Substitutions in a minibinder against a PAS fold-4 domain protein

The target, a PAS fold-4 domain protein from Gemmatirosa kalamazoonensis: MFAATTDRPTRQPFSIDRAVPRAEQRDGARPAFEAIFEPVVVRALLAQLPTAVLLVDRSGRVTYANEAAGHLQARSVPSAWPDVAQLPPVLEWPVARALLTGDGLGDAPITIAGTGGSERHMRVSITLVQSGDAEGTAAVLTLADVSDRRRWETWGPVIASLVRL

The starting binder, a helical design of 64 residues: MEFTSEKLMEMAEEFLRGKSAGLFDKMVELRKEVKNMSDEDKKKFEEALKKMDEYMKERYEAAQ

This is the structural model for those sequences.
């Protein structure tokens, strides 16, 4: 007869770690892999990314934006992105659409009007977050500015036309 | 099918008029209906989404 005498989990119960002696903190207190997921470390990593990252909740509020997102918003005209705490209006439907279909957006072009009359060409991704908390994060967005690549692609057809003439 | 397209257009109008409060919650609710669609209805829904995508992109680009 197999006796299931042990309750789950016997080997790694983080929920009962307070029963672990303090001596273990000194010896194995830094689980290298899990340290990456501590909030202060995650925020430091996100702050250093060159890609803009936005977290949006089910009310449509941006609850986190990294430094790259702040810089991108600062270079956008107010009508295109009034406040880093708001989604750019052009992204509201894509996020709503993703929530409706249950399918994120893997890599799509958008254009955001920049200061000085420039157009900023962005690649956006939208990842849905399964939330057990109604006030939790609904989606994670990334925005990458590809304006230099977009300008190069625009010139190619123009140059080809000029050569034919 | 007509019901779904009308809901999408209604939401677009509310969204364009700045009445987007609760829009994401409405999407999450309507997703339950989308999950239960027949294959035929899903095709019509996909076509409606594609039209909506183009409409909204055009409106946002014009508004910027």
């Amino acid at each position: 007869m197999f006796a299931a005498t042990t309750d789950r989990p016997t080997r790694q119960p983080f929920s009962i770690d307070r029963a672990v002696p303090r001596a273990e903190q000194r010896d194995g207190a830094r689980p290298a892999f899990e340290a990456i997921f501590e909030p202060v470390v995650v925020r430091a990593l996100l702050a250093q990314l060159p890609t803009a990252v936005l977290l949006v909740d089910r009310s449509g509020r941006v609850t986190y934006a990294n430094e790259a997102a702040g810089h991108l918003q600062a270079r956008s005209v107010p009508s295109a992105w009034p406040d880093v705490a708001q989604l750019p209006p052009v992204l509201e439907w894509p996020v709503a659409r993703a929530l409706l279909t249950g399918d994120g957006l893997g890599d799509a072009p958008i254009t955001i009007a920049g200061t000085g009359g420039s157009e900023r060409h962005m690649r956006v991704s939208i990842t849905l977050v399964q939330s057990g908390d109604a006030e939790g994060t609904a989606a994670v967005l990334t925005l990458a500015d590809v304006s230099d690549r977009r300008r190069w692609e625009t010139w190619g057809p123009v140059i080809a036309s000029l050569v034919r003439l | 099918m007509e019901f779904t397209s009308e809901k999408l257009m209604e939401m677009a109008e509310e969204f364009l008029r700045g009445k987007s409060a609760g829009l994401f919650d409405k999407m999450v609710e309507l997703r339950k209906e989308v999950k239960n669609m027949s294959d035929e209805d899903k095709k019509k829904f996909e076509e409606a989404l594609k039209k909506m995508d183009e409409y909204m992109k055009e409106r946002y680009e014009a508004a910027q």

The site centered on a helical stretch of the target from P89 to T101, where W93, A96, L99 and L100 offered nonpolar surface beside the charged E92 and R97. It was flanked by a loop carrying R58 and a strand running from P109 to A113. The binder's second helix lay against target A96, L99, L100 and the R58 loop, while its third helix covered W93 and R97. All structures and binding outcomes here are computed predictions, untested by experiment.

Each round altered the running best, initially the starting design. Substitutions always refer to the binder.

Round 1. The thing to know about M56K/Q64Y is that it weakened the predicted interaction. In the binder's third helix, K56 still lay against target W93, as the methionine had. At the binder's tip, Q64 had touched target A80 and hydrogen-bonded to the backbone of T111 and A113, whereas tyrosine rested on L105 instead. Losing that polar attachment may have been costly, but so may placing a charge beside W93.

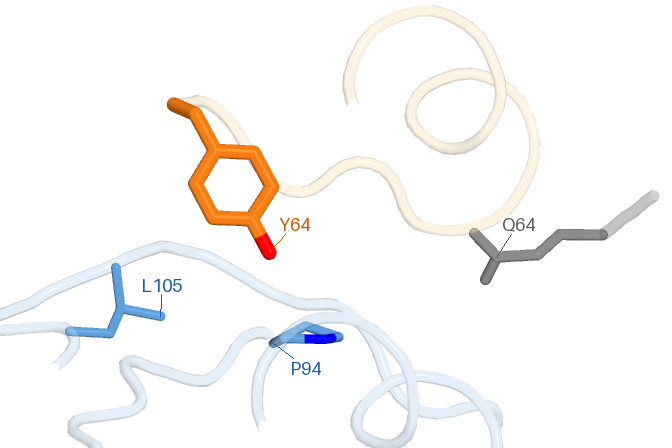
Q64Y with target P94 and L105, the old binder overlaid on the new pose, showing the old side chain in gray, the new in orange and target residues in blue. In every panel, a dashed line is a polar contact in that particular model; the text follows the consensus of the predictions, so the two can differ.

Round 2. The next variant, Y60N, was predicted to be neutral for binding. Near the end of the third helix, Y60 had covered target P89 and V90 and hydrogen-bonded to the P89 backbone. Asparagine kept only the V90 contact, suggesting that the ring and its hydrogen bond were dispensable. The starting design remained the running best.

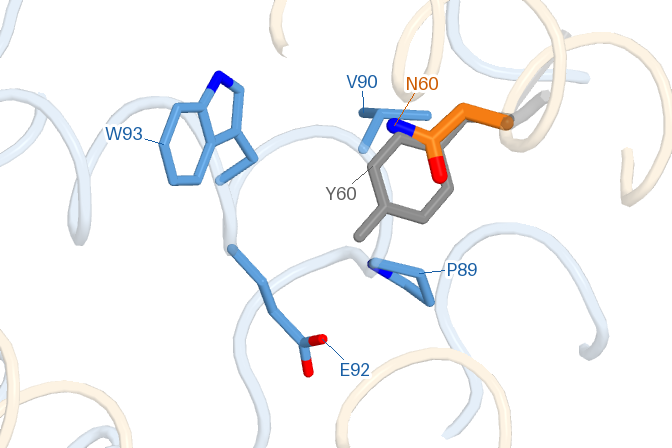
Y60N with target P89, V90, E92 and W93.

Round 3. On a quick pass, D25S seemed binding-neutral in the model. This second-helix position gave up its salt bridge with target R58, but the serine formed hydrogen bonds with the R58 backbone and with S59. These may have compensated for the lost charge pair. The substitution was not kept.

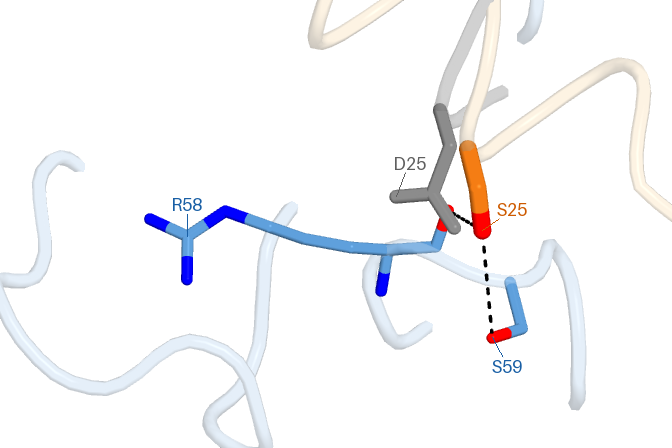
D25S with target R58 and S59.

Round 4. Predicted binding by the L23Y/R31I variant trailed far behind that of the running best. Both positions lay in the second helix, L23 against target A96 and R31 along L100, T101 and G102. The variant could not be placed reliably on the target, so its contacts were unknown. Tyrosine may have been too bulky, or isoleucine too short and nonpolar for the end of the target helix.

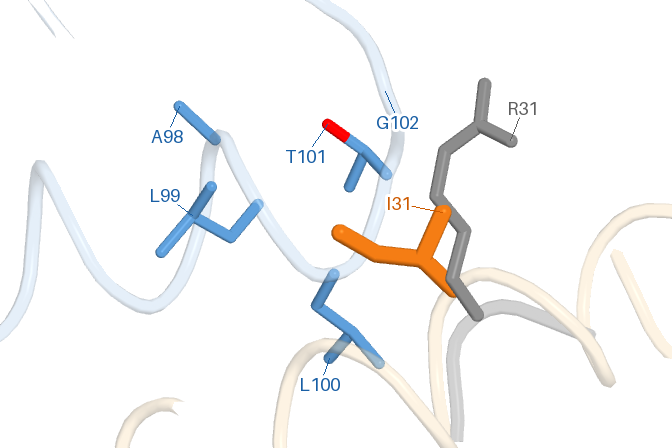
R31I overlaid on the earlier design's pose, with target residues A98 through G102.

Round 5. F24Q/V34S greatly weakened the predicted interaction and left no trustworthy model of the complex. In the second helix, F24 had filled a patch formed by target R58, G60, L87, V95, A96 and L99, while V34 had touched L100. Both substitutions put polar groups where greasy side chains had met the target, a plausible cause that could not be assigned to either alone.

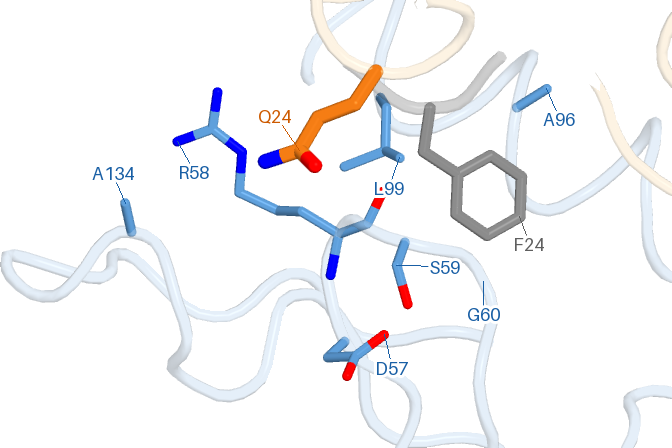
F24Q overlaid on the earlier design's pose, with nearby target residues including R58, G60, A96 and L99.

Round 6. For F24I/D53F, the computed verdict was strongly destabilizing for binding, again with no dependable bound structure. Isoleucine was nonpolar, but shorter than F24 and branched near the backbone. In the third helix, D53 had hydrogen-bonded to target W93 and formed a salt bridge with R97, and a phenylalanine side chain could do neither. Either change could have been responsible.

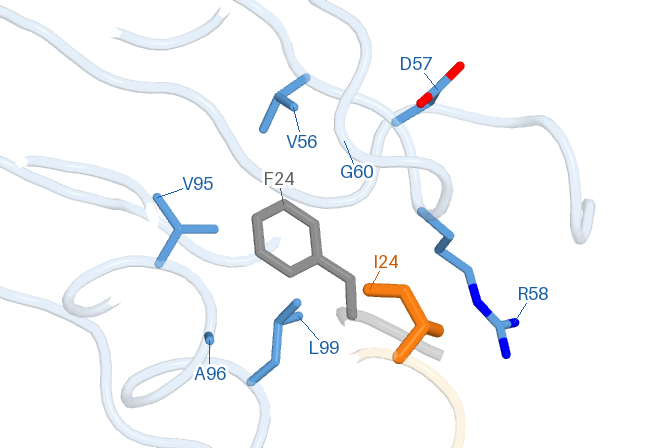
F24I overlaid on the earlier design's pose, with nearby target residues including R58, V95, A96 and L99.

Round 7. F24M/E61Q seemed to make little difference to predicted binding. M24 retained target G60, V95 and A96, and reached S59 and E92 in place of R58, L87 and L99. Position 61, in the third helix, had no lasting contact before or after. A flexible nonpolar chain could apparently stand in for the ring at 24, but the starting design stayed in place.

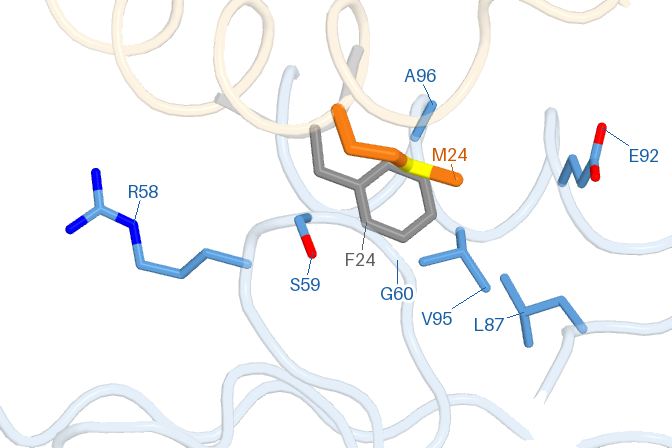
F24M with nearby target residues including G60, L87, E92, V95 and A96.

Round 8. Binding by the F15M variant was predicted to surpass that of the running best. In the first helix, F15 had touched only target E92, whereas methionine also reached W93, perhaps because it could bend alongside the indole ring. Elsewhere, binder S20 gained a hydrogen bond to E92, L23 met the same residue, and K57 bonded to the backbone of target P109. F15M was carried forward.

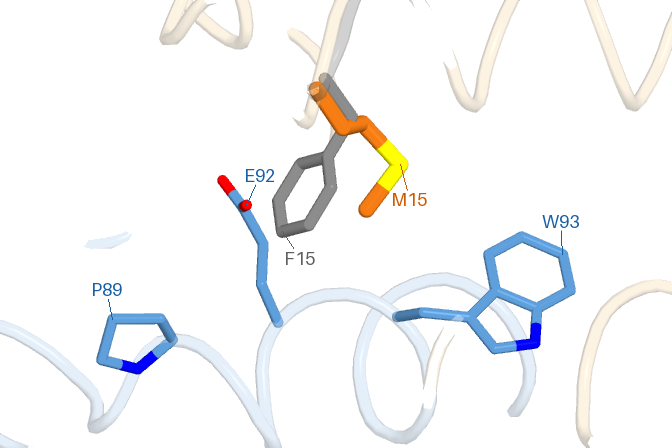
F15M with target P89, E92 and W93.

Round 9. Y60V/Q64F sharply weakened the modelled interaction. Y60, which in the running best hydrogen-bonded to target E92 and covered P89 and V90, became a valine touching only V90. F64 made no persistent contact, giving up A80 and the T111–A113 strand, and binder E61 lost its bond to the T111 backbone. Since Y60N had been tolerated, detachment from the strand was the likelier cause, though not an isolated one.

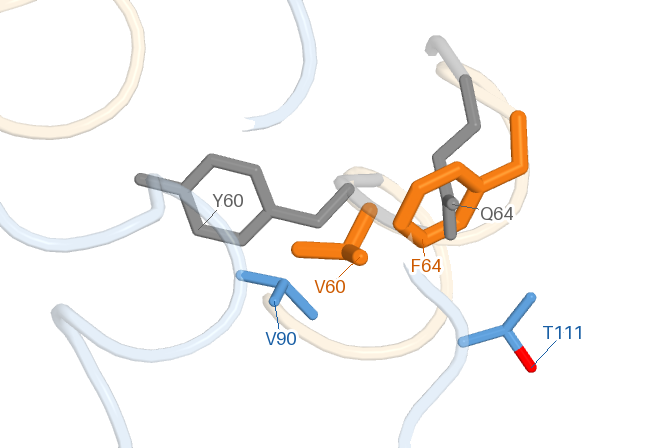
Y60V/Q64F with target V90 and T111, the old binder overlaid on the new pose.

Round 10. The V28T/L30I variant, altered in the second helix, was predicted to be strongly destabilizing for binding. V28 had nestled against target R58 and L99, but threonine only grazed R58. I30 met target L100 more fully than leucine had, while binder V34 lost L100 and D25 lost its salt bridge. A hydroxyl may have suited the surface by L99 poorly, although the pair left the cause open.

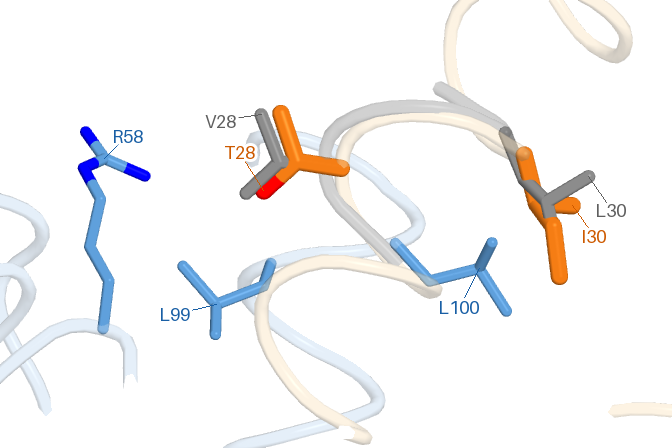
V28T/L30I with target R58, L99 and L100.

Round 11. R31K seemed to hurt predicted binding badly. Arginine had lain against target L100 and G102, whereas lysine kept L100, lost G102 and hydrogen-bonded to the L99 backbone. Binder F24 also lost target L87, M27 lost L99, and D25 lost its salt bridge. Charge alone was evidently insufficient, and arginine's longer reach and flat end may have helped seat the whole second helix.

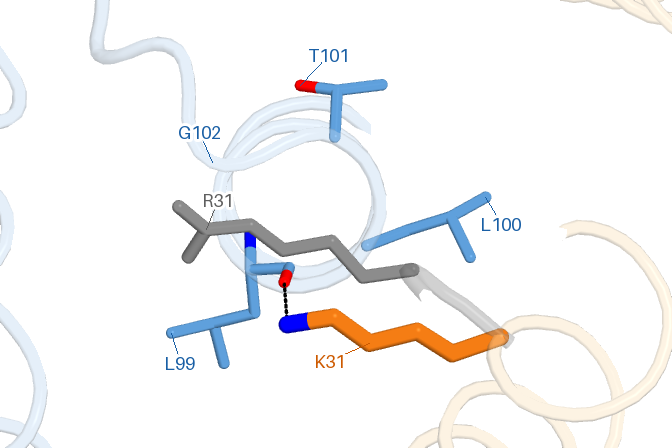
R31K with target L99, L100, T101 and G102.

Round 12. Predicted binding by the F45V variant resembled that of the running best. In the third helix, F45 had touched target L100, which the smaller valine no longer reliably reached. Binder L49 picked up that contact and may have made up the difference. The substitution was not adopted.

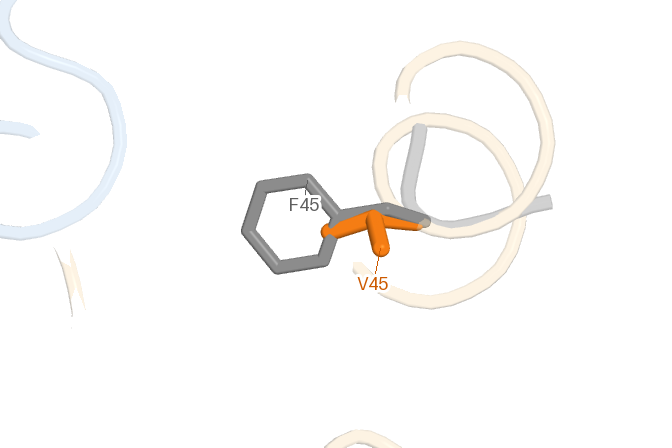
F45V, with the old binder overlaid on the new pose and no target residue close enough to draw.

Round 13. The thing to know about D53Q is that it severely weakened the predicted interaction, leaving the binder's placement uncertain. Aspartate had engaged both target W93 and R97. Glutamine could still form hydrogen bonds in principle, but was longer and uncharged. This single substitution suggested a need for a short acidic side chain, which would also fit the result with F24I/D53F.

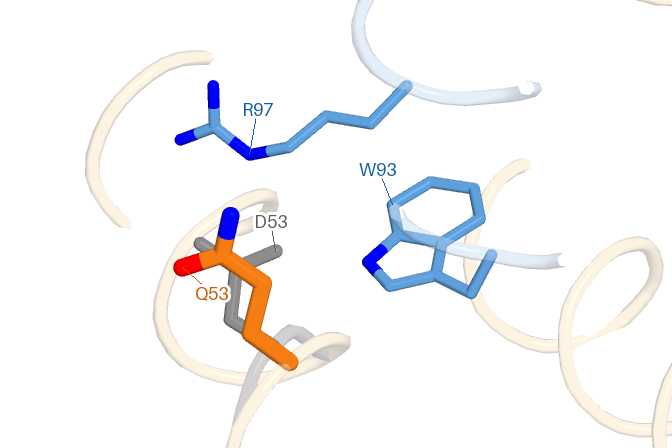
D53Q overlaid on the earlier design's pose, with target W93 and R97.

Round 14. The computed verdict on F45Y was a large loss of binding. Tyrosine still touched target L100, though binder V34 no longer did, and L23 and K57 lost their contacts with target E92 and P109. These shifts did not clearly explain so large an effect. Given that valine was tolerated, the added hydroxyl may have been too bulky or polar for this spot.

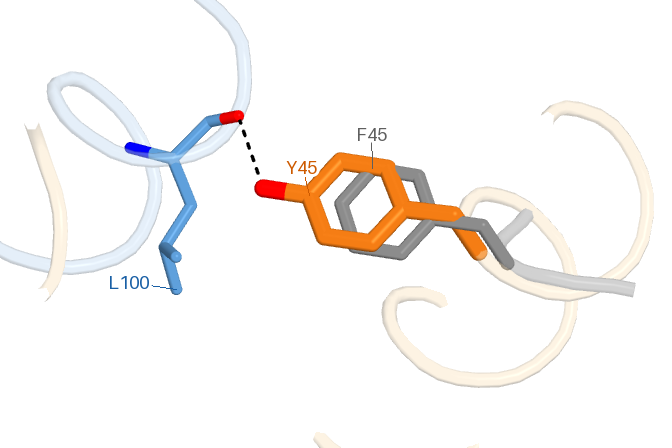
F45Y with target L100, the old binder overlaid on the new pose.

Round 15. Q64I appeared to hurt binding in the prediction. Glutamine had touched target A80, I112 and A113 and hydrogen-bonded to the strand backbone, while isoleucine merely brushed A113. Binder E61 also lost its bond to T111. With position 64 now changed alone, the result supported the idea that this exposed backbone favored a polar partner, consistent with the tyrosine and phenylalanine variants.

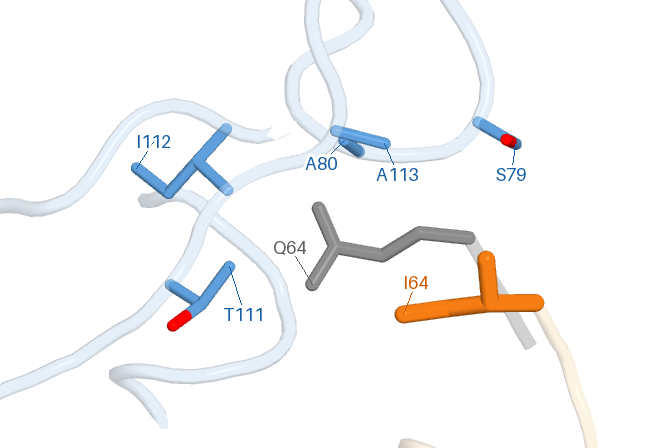
Q64I with target S79, A80, T111, I112 and A113.

Round 16. Modelled binding by the M27F variant trailed that of the running best. From the second helix, M27 had spanned target A96, L99 and L100. Phenylalanine reached W93 but gave up L99, and neighboring binder L23 lost both E92 and A96. The rigid ring probably fitted this surface less well than the pliable methionine.

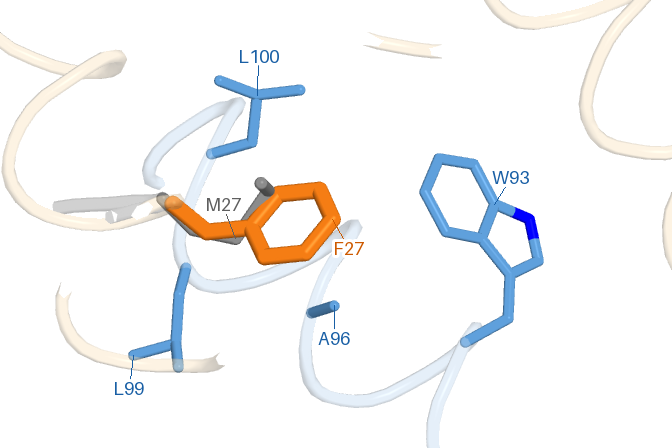
M27F with target W93, A96, L99 and L100.

Round 17. E14K/Y60M strengthened the predicted interaction. Position 14, in the first helix, made no consistent target contact with either charge. M60 retained target P89 and V90 but lacked the tyrosine's hydrogen bond to E92, and the L23–E92 and K57–P109 contacts also disappeared. Methionine may have suited the nonpolar P89–V90 surface, or K14 may have acted indirectly, but the contacts did not explain the gain. Both substitutions were carried forward.

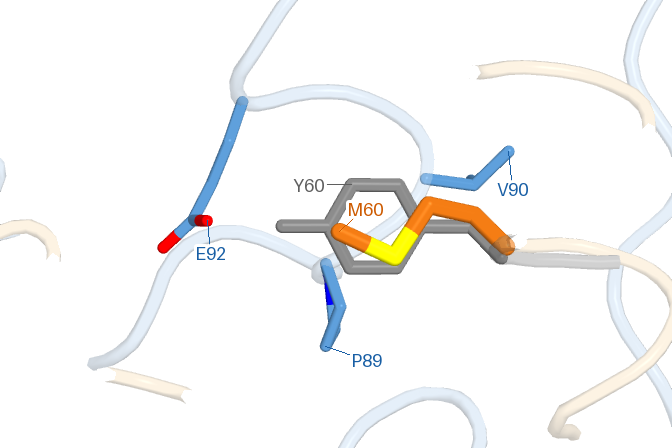
Y60M with target P89, V90 and E92.

Round 18. D25E/M56H was predicted to be strongly destabilizing for binding. E25 traded the salt bridge with target R58 for a backbone hydrogen bond and contact with S59. H56 kept target W93, added V90 and P94, and bonded to the V90 backbone, while binder E61 lost T111. Since D25S had shed the salt bridge harmlessly, a more polar residue beside W93 was a plausible but unproven cause. The pair was not kept.

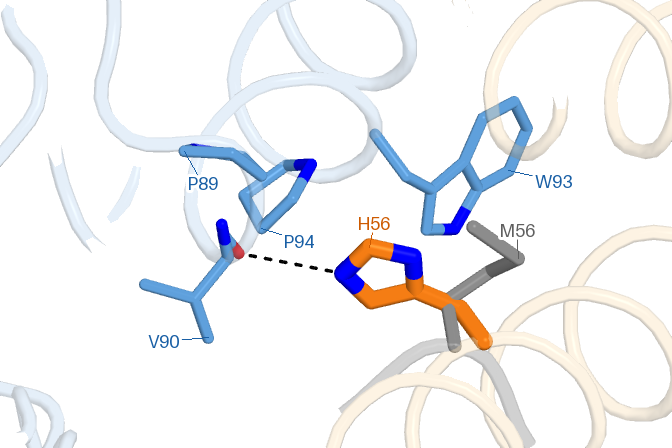
M56H with target P89, V90, W93 and P94.

The best design overall was E14K/F15M/Y60M, which had a confidently modelled interface and was predicted to bind far better than the start.

Its sequence: MEFTSEKLMEMAEKMLRGKSAGLFDKMVELRKEVKNMSDEDKKKFEEALKKMDEYMKERMEAAQ

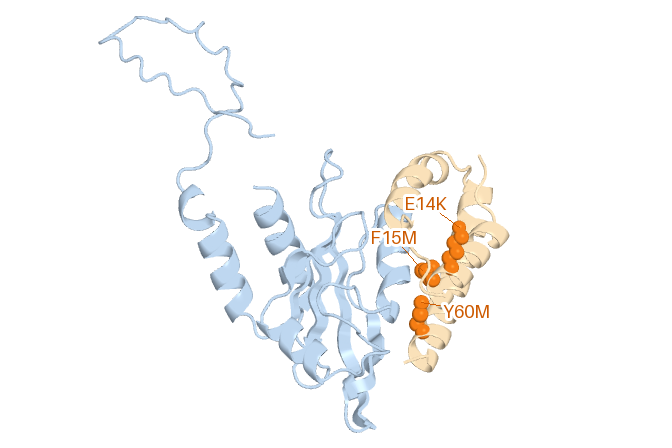
The final complex, with the target in pale blue, the binder in pale orange and the side chains that differ from the start as orange spheres.

The predictions favored a nonpolar cover over the target's helical stretch. Binder L8, M15, L49, M52 and M56 surrounded target W93, while L23, F24, M27, V28 and V34 covered the surface around A96, L99 and L100. Methionine did better than phenylalanine at both 15 and 27, could apparently replace it at 24, and featured in an improved pair at 60, facing target P89 and V90.

They also favored specific polar residues around that cover: a short acid at binder position 53 for target W93 and R97, arginine at 31 for the helix end at L99–G102, and glutamine at 64 for the strand backbone near T111. The salt bridge from binder D25 to target R58 and the rings at 45 and 60 appeared replaceable.

The changes to avoid, by these predictions, were removing the charge at 53, putting hydrophobic residues at 64, and making the seemingly mild swaps R31K, F45Y and M27F. More polar residues at 24, 28, 34 and 56 also looked unfavorable, although each was tried only alongside another substitution.